Interviewer: The target is the cAMP factor of Peptostreptococcus russellii: MIHCGKTISIATTELTNKIQKAHIEIGLEITKAVAKAINPFESVEGLKEEESVLDSLIEKVSTYPDLTADDTATIYYKSKLDKTIWNTRINRDKYILNKKSFETYKELNKAITKAVGIQLNPASKCIDIDNAITNLNLAYETALSSK

The starting design is a 67-residue minibinder: QSPLSRAEKRAYLDKFVDIGDKFFGSDRTVDQLKQDFLNAADPNNPEEIAEGARFFDIFREVRRARQ

Predicted starting complex, target first:
């Protein structure tokens, strides 16, 4: 019986906000699971047991505290801004480059650079990441709405 | 091993890697994830830290082989 897909789908979207301990514990267990899966001496039953261990661990760490706005952002919290930057670069190349004025293109690139700076700053707080996402999305929508 | 057992084991491998990609972000390298693990690890358990770091090395090779 395979439980992993449903439990994993629910938990993964909600775990980026957890304290880093959650991500360390999950990360260690996932790498152990992968190592077991490539081990030729490991049984299918052993892999089913490892899947159950993962499901239980995900449920456990889902109860861990969330980061607050003033907490330093973890690399996992920052993944939200990474996705926004990535999507903005793709959309810039598709809909802004050579379709809007050069000034519009330059202003959007300034906004992207600012967001990258916040991402790379190890002192960025969770609220700084959230604000960077909002500001970058607004900059993109402004660029898209221009002539 | 039987063809069915190999197929079942491959299905588990794919599932575990997909779980890892969703939790870690598929755009991050395993070396970045390993360094994050090492920076945040509990210093009171150095042997488990070393074992975890080794498992990230294995995960890198498996991820690369699937591409």
């Amino acid at each position: 019986m395979i439980h992993c897909g449903k439990t994993i789908s629910i938990a993964t979207t909600e775990l980026t906000n957890k304290i880093q301990k959650a991500h360390i514990e999950i990360g260690l267990e996932i790498t152990k699971a992968v190592a077991k899966a490539i081990n030729p001496f490991e049984s299918v039953e052993g892999l089913k047991e490892e899947e159950s261990v993962l499901d239980s661990l995900i449920e456990k760490v889902s109860t861990y505290p969330d980061l607050t706005a003033d907490d330093t952002a973890t690399i996992y919290y920052k993944s939200k801004l990474d996705k926004t930057i990535w999507n903005t670069r793709i959309n810039r190349d598709k809909y802004i480059l050579n379709k809007k004025s050069f000034e519009t293109y330059k202003e959007l690139n300034k906004a992207i650079t600012k967001a990258v700076g916040i991402q790379l700053n190890p002192a960025s707080k969770c609220i700084d990441i959230d604000n960077a996402i909002t500001n970058l999305n607004l900059a993109y929508e402004t660029a898209l709405s221009s002539k | 091993q039987s063809p069915l057992s190999r197929a079942e084991k491959r299905a588990y491998l794919d599932k575990f890697v997909d779980i890892g990609d969703k939790f870690f972000g598929s755009d991050r390298t395993v070396d970045q994830l390993k360094q994050d693990f090492l920076n945040a690890a509990d210093p009171n358990n150095p042997e488990e830290i070393a074992e975890g770091a080794r498992f990230f090395d294995i995960f890198r090779e498996v991820r690369r082989a699937r591409q």

Where do they meet?

Designer: On a mostly helical surface. The binder's first helix runs along target Val44, Leu47, Glu51, Leu54 and Ile30. Its second meets target Gln20, Ile24 and Tyr76, and its third covers target Thr31 to Ile38. All structures and binding outcomes here are computed, not measured.

Interviewer: The first round mutates the binder with Ser5Ala/Phe23His/Ala40Ser. What happens?

Designer: The trio is predicted to improve binding and becomes the incumbent, the design to beat. His23 gives up phenylalanine's contacts with target Leu15 and Ile58 but reaches the target's own His23. Ser40 adds a hydrogen bond to target Gln20, while position 5 still only grazes target Val44. Polar groups may suit this end of the site, though no single mutation can claim the gain.

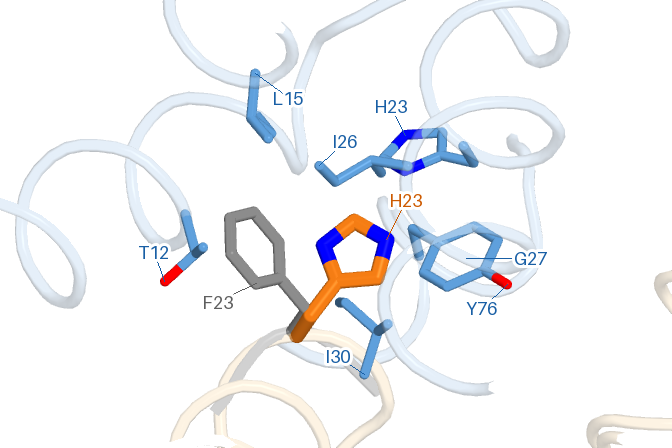
Phe23His near target Thr12, His23 and Ile30, with the old side chain gray, the new one orange and target residues blue. Dashes in these pictures mark polar contacts in a single prediction; the text goes by what most predictions agree on, which may be fewer bonds.

Interviewer: What about Phe16His, in the first helix?

Designer: It is predicted to impair binding severely, and no reliable complex emerges. Phe16 lies against target Ala33, Ala37, Glu50, Glu51 and Leu54. A smaller, polar ring probably fills that partly greasy space poorly.

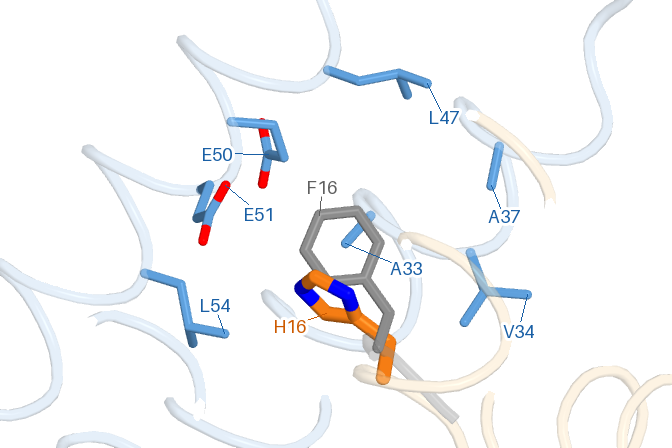
Phe16His beside target Ala33, Glu51 and Leu54.

Interviewer: And Lys15Leu/Gly20Val/His23Leu?

Designer: This underperforms badly in silico, again without a trustworthy pose. Leu15 cannot keep lysine's salt bridge to target Glu51, Val20 adds bulk near target Ile30, and Leu23 removes a polar ring. Any could be responsible.

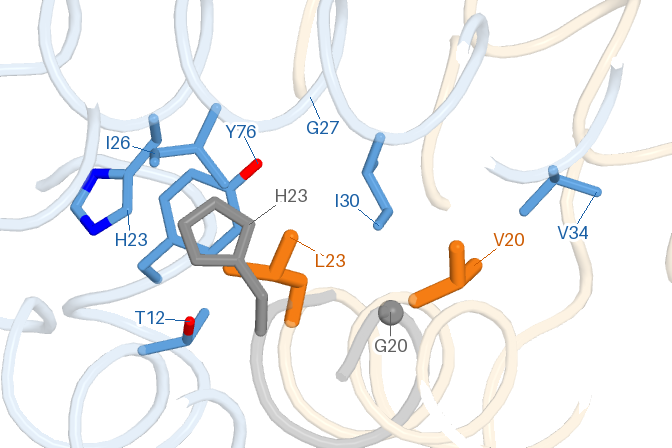
His23Leu and Gly20Val near target His23, Ile26 and Ile30.

Interviewer: How does Phe55Asp fare, in the third helix?

Designer: It is predicted to bind far more tightly and is carried forward. Aspartate keeps phenylalanine's contacts with target Thr31 and Lys32 but leaves Ala35. A negative charge plausibly suits the lysine, although no salt bridge appears. Elsewhere, binder His23 gains hydrogen bonds to target His23, Gly27 and Tyr76, so the binder may also settle differently.

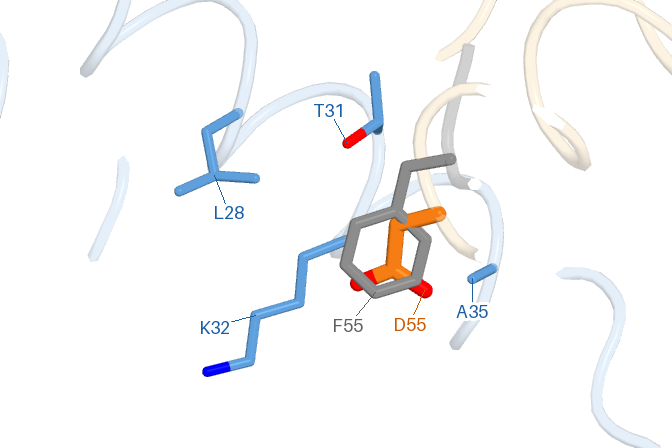
Phe55Asp beside target Thr31, Lys32 and Ala35.

Interviewer: Next is Ile19Leu/Asn45Gly/Glu47Lys.

Designer: Predicted binding is essentially unchanged, so the incumbent stays. Leu19 touches target Ile8 and Ile30 just as isoleucine does, and binder positions 45 and 47 make no lasting contact either way.

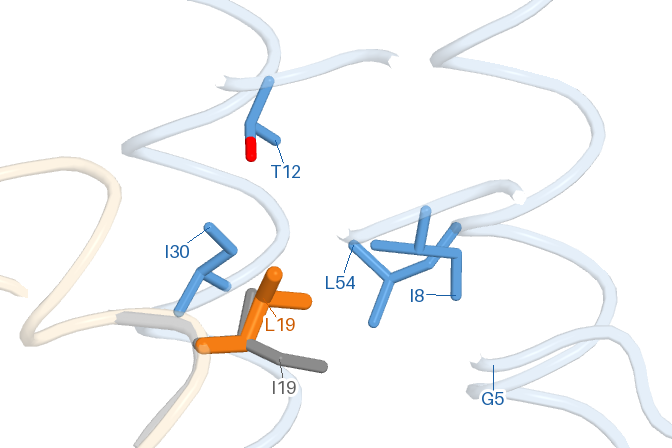
Ile19Leu near target Ile8 and Ile30.

Interviewer: What comes of Lys9Ala/Tyr12Trp/Phe56Val?

Designer: A large drop in predicted binding. Ala9 loses lysine's hydrogen bonds to the backbone of target Pro40 and Glu42. Trp12 loses tyrosine's bond to target Glu51 and leans toward target Met1. Val56 no longer reaches target Leu28 and Thr31. The pose shifts, perhaps because several anchors go at once.

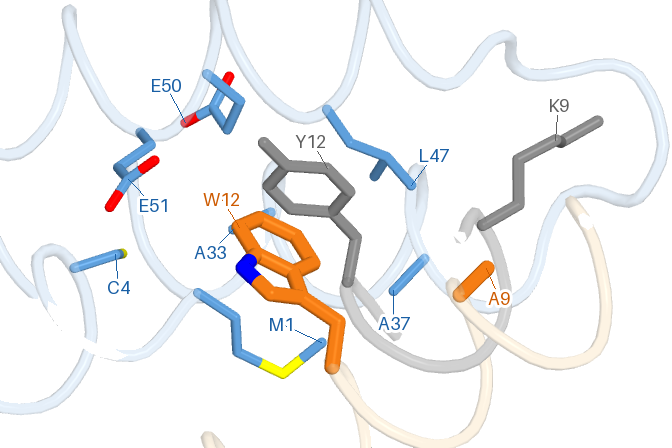
Tyr12Trp and Lys9Ala near target Met1, Leu47 and Glu51.

Interviewer: And Phe16Met/His23Tyr/Asp55Thr?

Designer: That is predicted to bind more weakly. Met16 keeps most of phenylalanine's neighbors but loses target Glu50. Tyr23 hydrogen-bonds to target His23 while dropping the bonds to target Gly27 and Tyr76. Thr55 gains a bond to target Thr31 but removes the charge beside Lys32. This round cannot separate their effects.

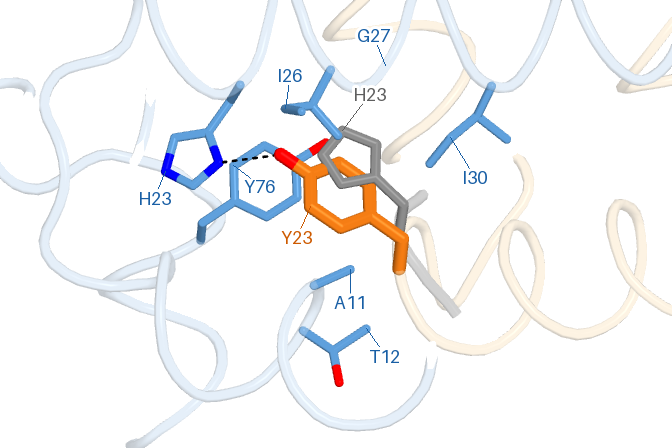
His23Tyr among target Thr12, His23 and Tyr76.

Interviewer: What does His23Tyr do alone?

Designer: It ties in silico, and histidine stays. Tyrosine again trades hydrogen bonds for contact with target Thr12, while still lying against target Ile26, Ile30 and Tyr76. Either polar ring seems acceptable, which points to Met16, Thr55 or the combination for the previous loss.

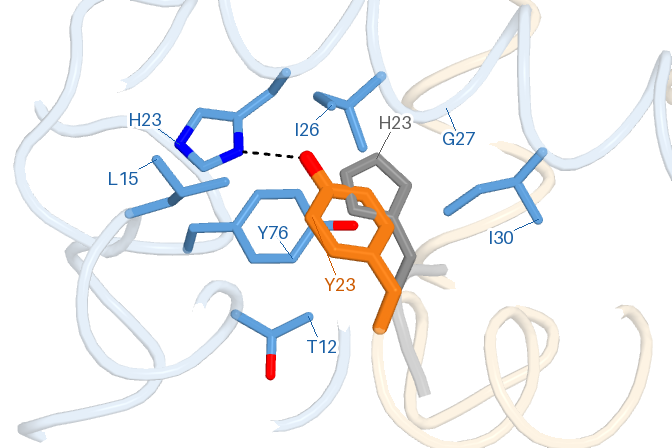
His23Tyr alone, near target His23, Ile26 and Ile30.

Interviewer: And Phe24Tyr, next door?

Designer: The mutation is predicted to impair binding. The ring still rests on target Gly27 and Thr31, and its hydroxyl even bonds to the Gly27 backbone. Binder His23, however, loses several hydrogen bonds. The hydroxyl may crowd a close fit, but the contacts don't settle it, since His23Tyr sheds similar bonds at no evident cost.

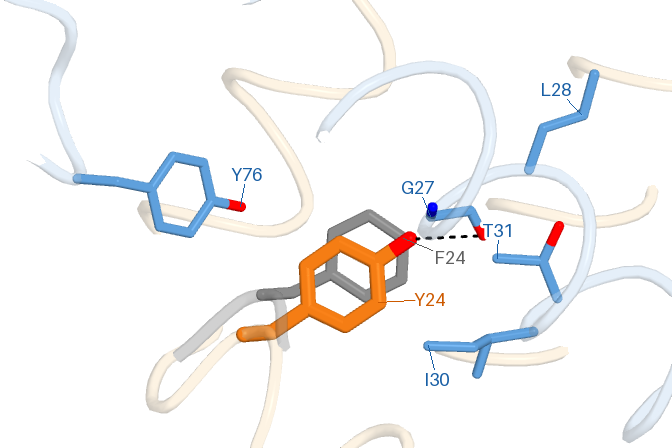
Phe24Tyr against target Gly27 and Thr31.

Interviewer: How about Lys9Tyr/Phe16Asn/Phe24Tyr?

Designer: Much weaker binding is predicted, with no dependable placement. Tyr9 removes the amine that bonds to the target's Pro40 and Glu42 backbone, Asn16 puts a small polar group where a ring meets target Leu54, and Tyr24 already underperforms alone. The result echoes Phe16His without isolating position 16.

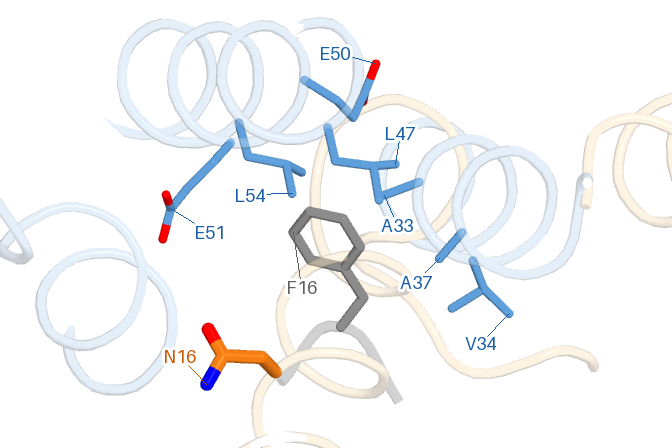
Phe16Asn, laid onto the incumbent's pose, near target Ala33, Glu51 and Leu54.

Interviewer: Then Ala5Gly/Leu13Tyr/Asp36Gln?

Designer: Predicted binding holds level, and none is kept. Gly5 still just brushes target Val44, Tyr13 covers target Ala37 and Ile38 as leucine does, and Gln36 preserves the hydrogen bond to target Gln20. Each appears to do its predecessor's job.

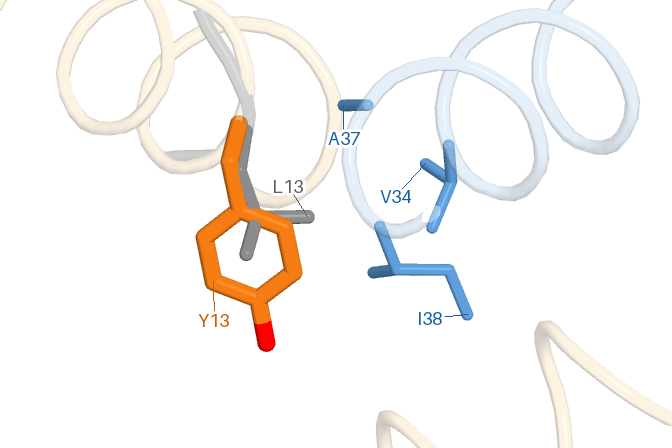
Leu13Tyr beside target Val34, Ala37 and Ile38.

Interviewer: What of Lys15Tyr/Gln32Val/Phe56Leu?

Designer: Another draw in silico, leaving the incumbent in place. Tyr15 exchanges the salt bridge for contact with target His3, Ile8 and Glu51. Val32 picks up target Ile75, and Leu56 still reaches target Leu28 and Thr31. The salt bridge looks replaceable, at least in this company.

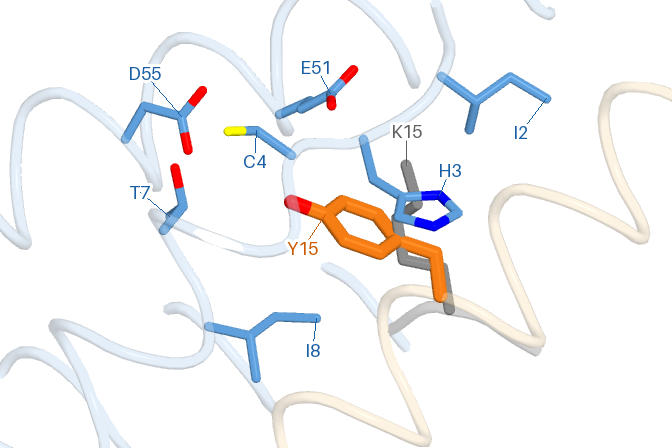
Lys15Tyr near target His3, Ile8 and Glu51.

Interviewer: And Leu13Lys/His23Arg/Phe24Leu?

Designer: These are predicted to impair binding heavily, leaving no credible pose to inspect. Lys13 brings a charge to target Ala37 and Ile38, Arg23 brings another near target Ile26 and Ile30, and Leu24 removes the flat ring over target Gly27. Charge on hydrophobic patches is a plausible cause.

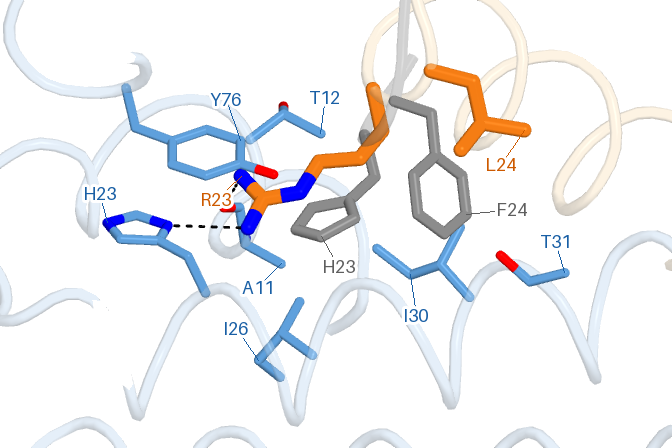
His23Arg and Phe24Leu near target Ile26, Ile30 and Thr31.

Interviewer: What follows from Phe37Glu/Gly52Phe/Asp55Glu?

Designer: The design is predicted to bind far more weakly. Glu37 leaves target Leu28 and sits against the nonpolar Ile24, while bulky Phe52 moves onto Leu28, which glycine hardly reaches. Glu55 keeps target Lys32 but loses Thr31. Retaining the negative charge at 55 is not enough here, though the blame cannot be divided.

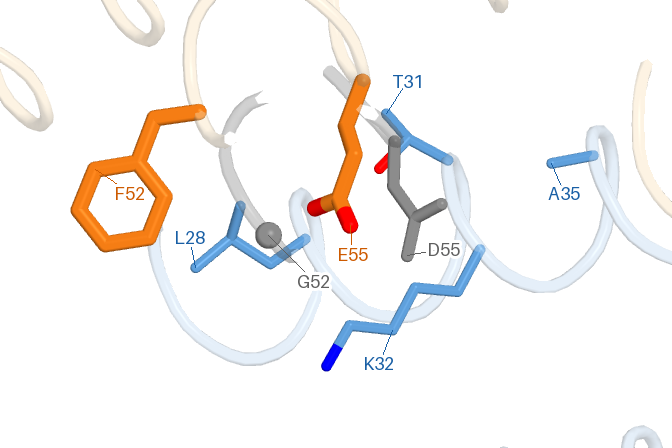
Asp55Glu and Gly52Phe near target Leu28, Thr31 and Lys32.

Interviewer: And Ile19Met/Phe37Ile/Val62Ala?

Designer: This set underperforms in silico. Met19 adds target Leu54 to its contacts and Ile37 still meets target Leu28, but Ala62 only skims target Val34 and Ile38, which valine covers. Thinner hydrophobic packing may outweigh the added contact.

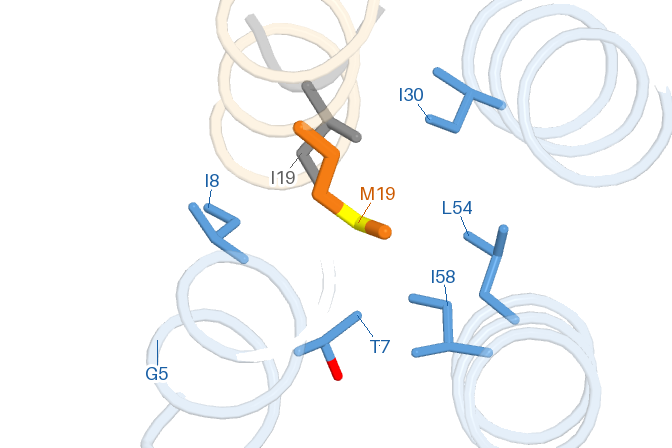
Ile19Met among target Ile8, Ile30 and Leu54.

Interviewer: What about Ile19Leu/Leu33Thr/Pro46Lys?

Designer: The combination is predicted to improve binding and becomes the incumbent. Leu19 now touches target Ile30 and Leu54, leaving Ile8. Thr33 replaces leucine's packing against target His23 and Tyr76 with a hydrogen bond to Tyr76, while binder His23 loses bonds to target Gly27 and Tyr76. Position 46 stays off the interface. Since Leu19 also appears in a neutral round, Thr33 is a reasonable but unproven source of the gain.

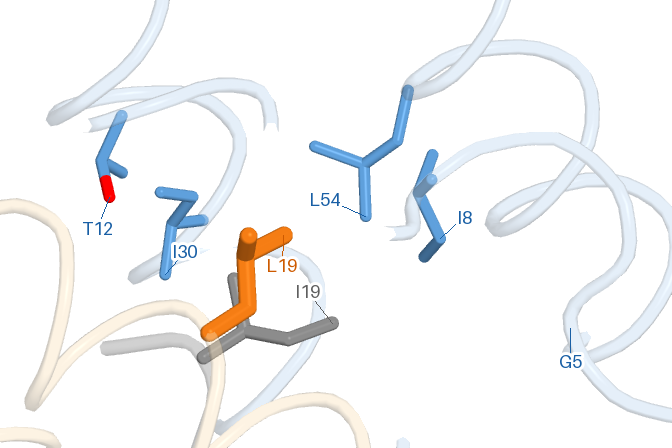
Ile19Leu near target Ile8, Ile30 and Leu54.

Interviewer: Which design comes out best overall?

Designer: That one, carrying Ser5Ala/Ile19Leu/Phe23His/Leu33Thr/Ala40Ser/Pro46Lys/Phe55Asp. It far outperforms the start in silico, with a confidently modelled interface.

Its sequence is: QSPLARAEKRAYLDKFVDLGDKHFGSDRTVDQTKQDFLNSADPNNKEEIAEGARDFDIFREVRRARQ

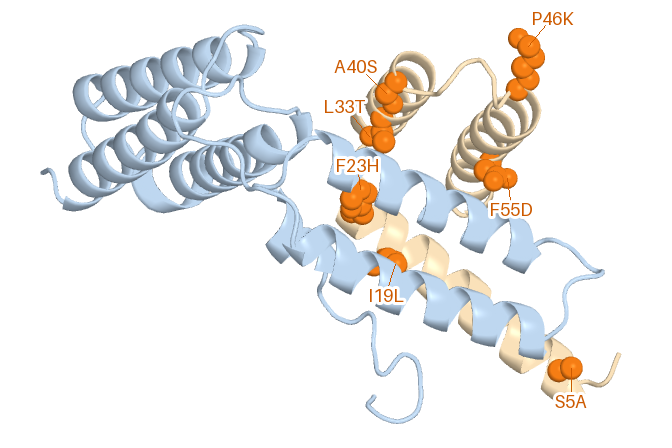
The final complex, with the target pale blue, the binder pale orange and side chains that differ from the start as orange spheres.

Interviewer: So what does this target want from a binder?

Designer: The predictions favor a hydrophobic center with polar edges. Single mutations give the clearest evidence: phenylalanine at binder position 16 against target Ala33 and Leu54, phenylalanine at 24 over target Gly27, and aspartate at 55 beside target Lys32. Position 23 takes histidine or tyrosine.

Grouped mutations suggest, less firmly, keeping binder Lys9 for the target's Pro40 and Glu42 backbone, Tyr12 for target Glu51, and hydrogen-bonding side chains at 33 and 36 for target Tyr76 and Gln20. Positions 13, 19, 37, 56 and 62 appear to need enough hydrophobic bulk to cover their patches. The predictions argue against polar replacements at 16 and a hydroxyl at 24, and more tentatively against charges at 13, 23 or 37 and small side chains at 56 or 62.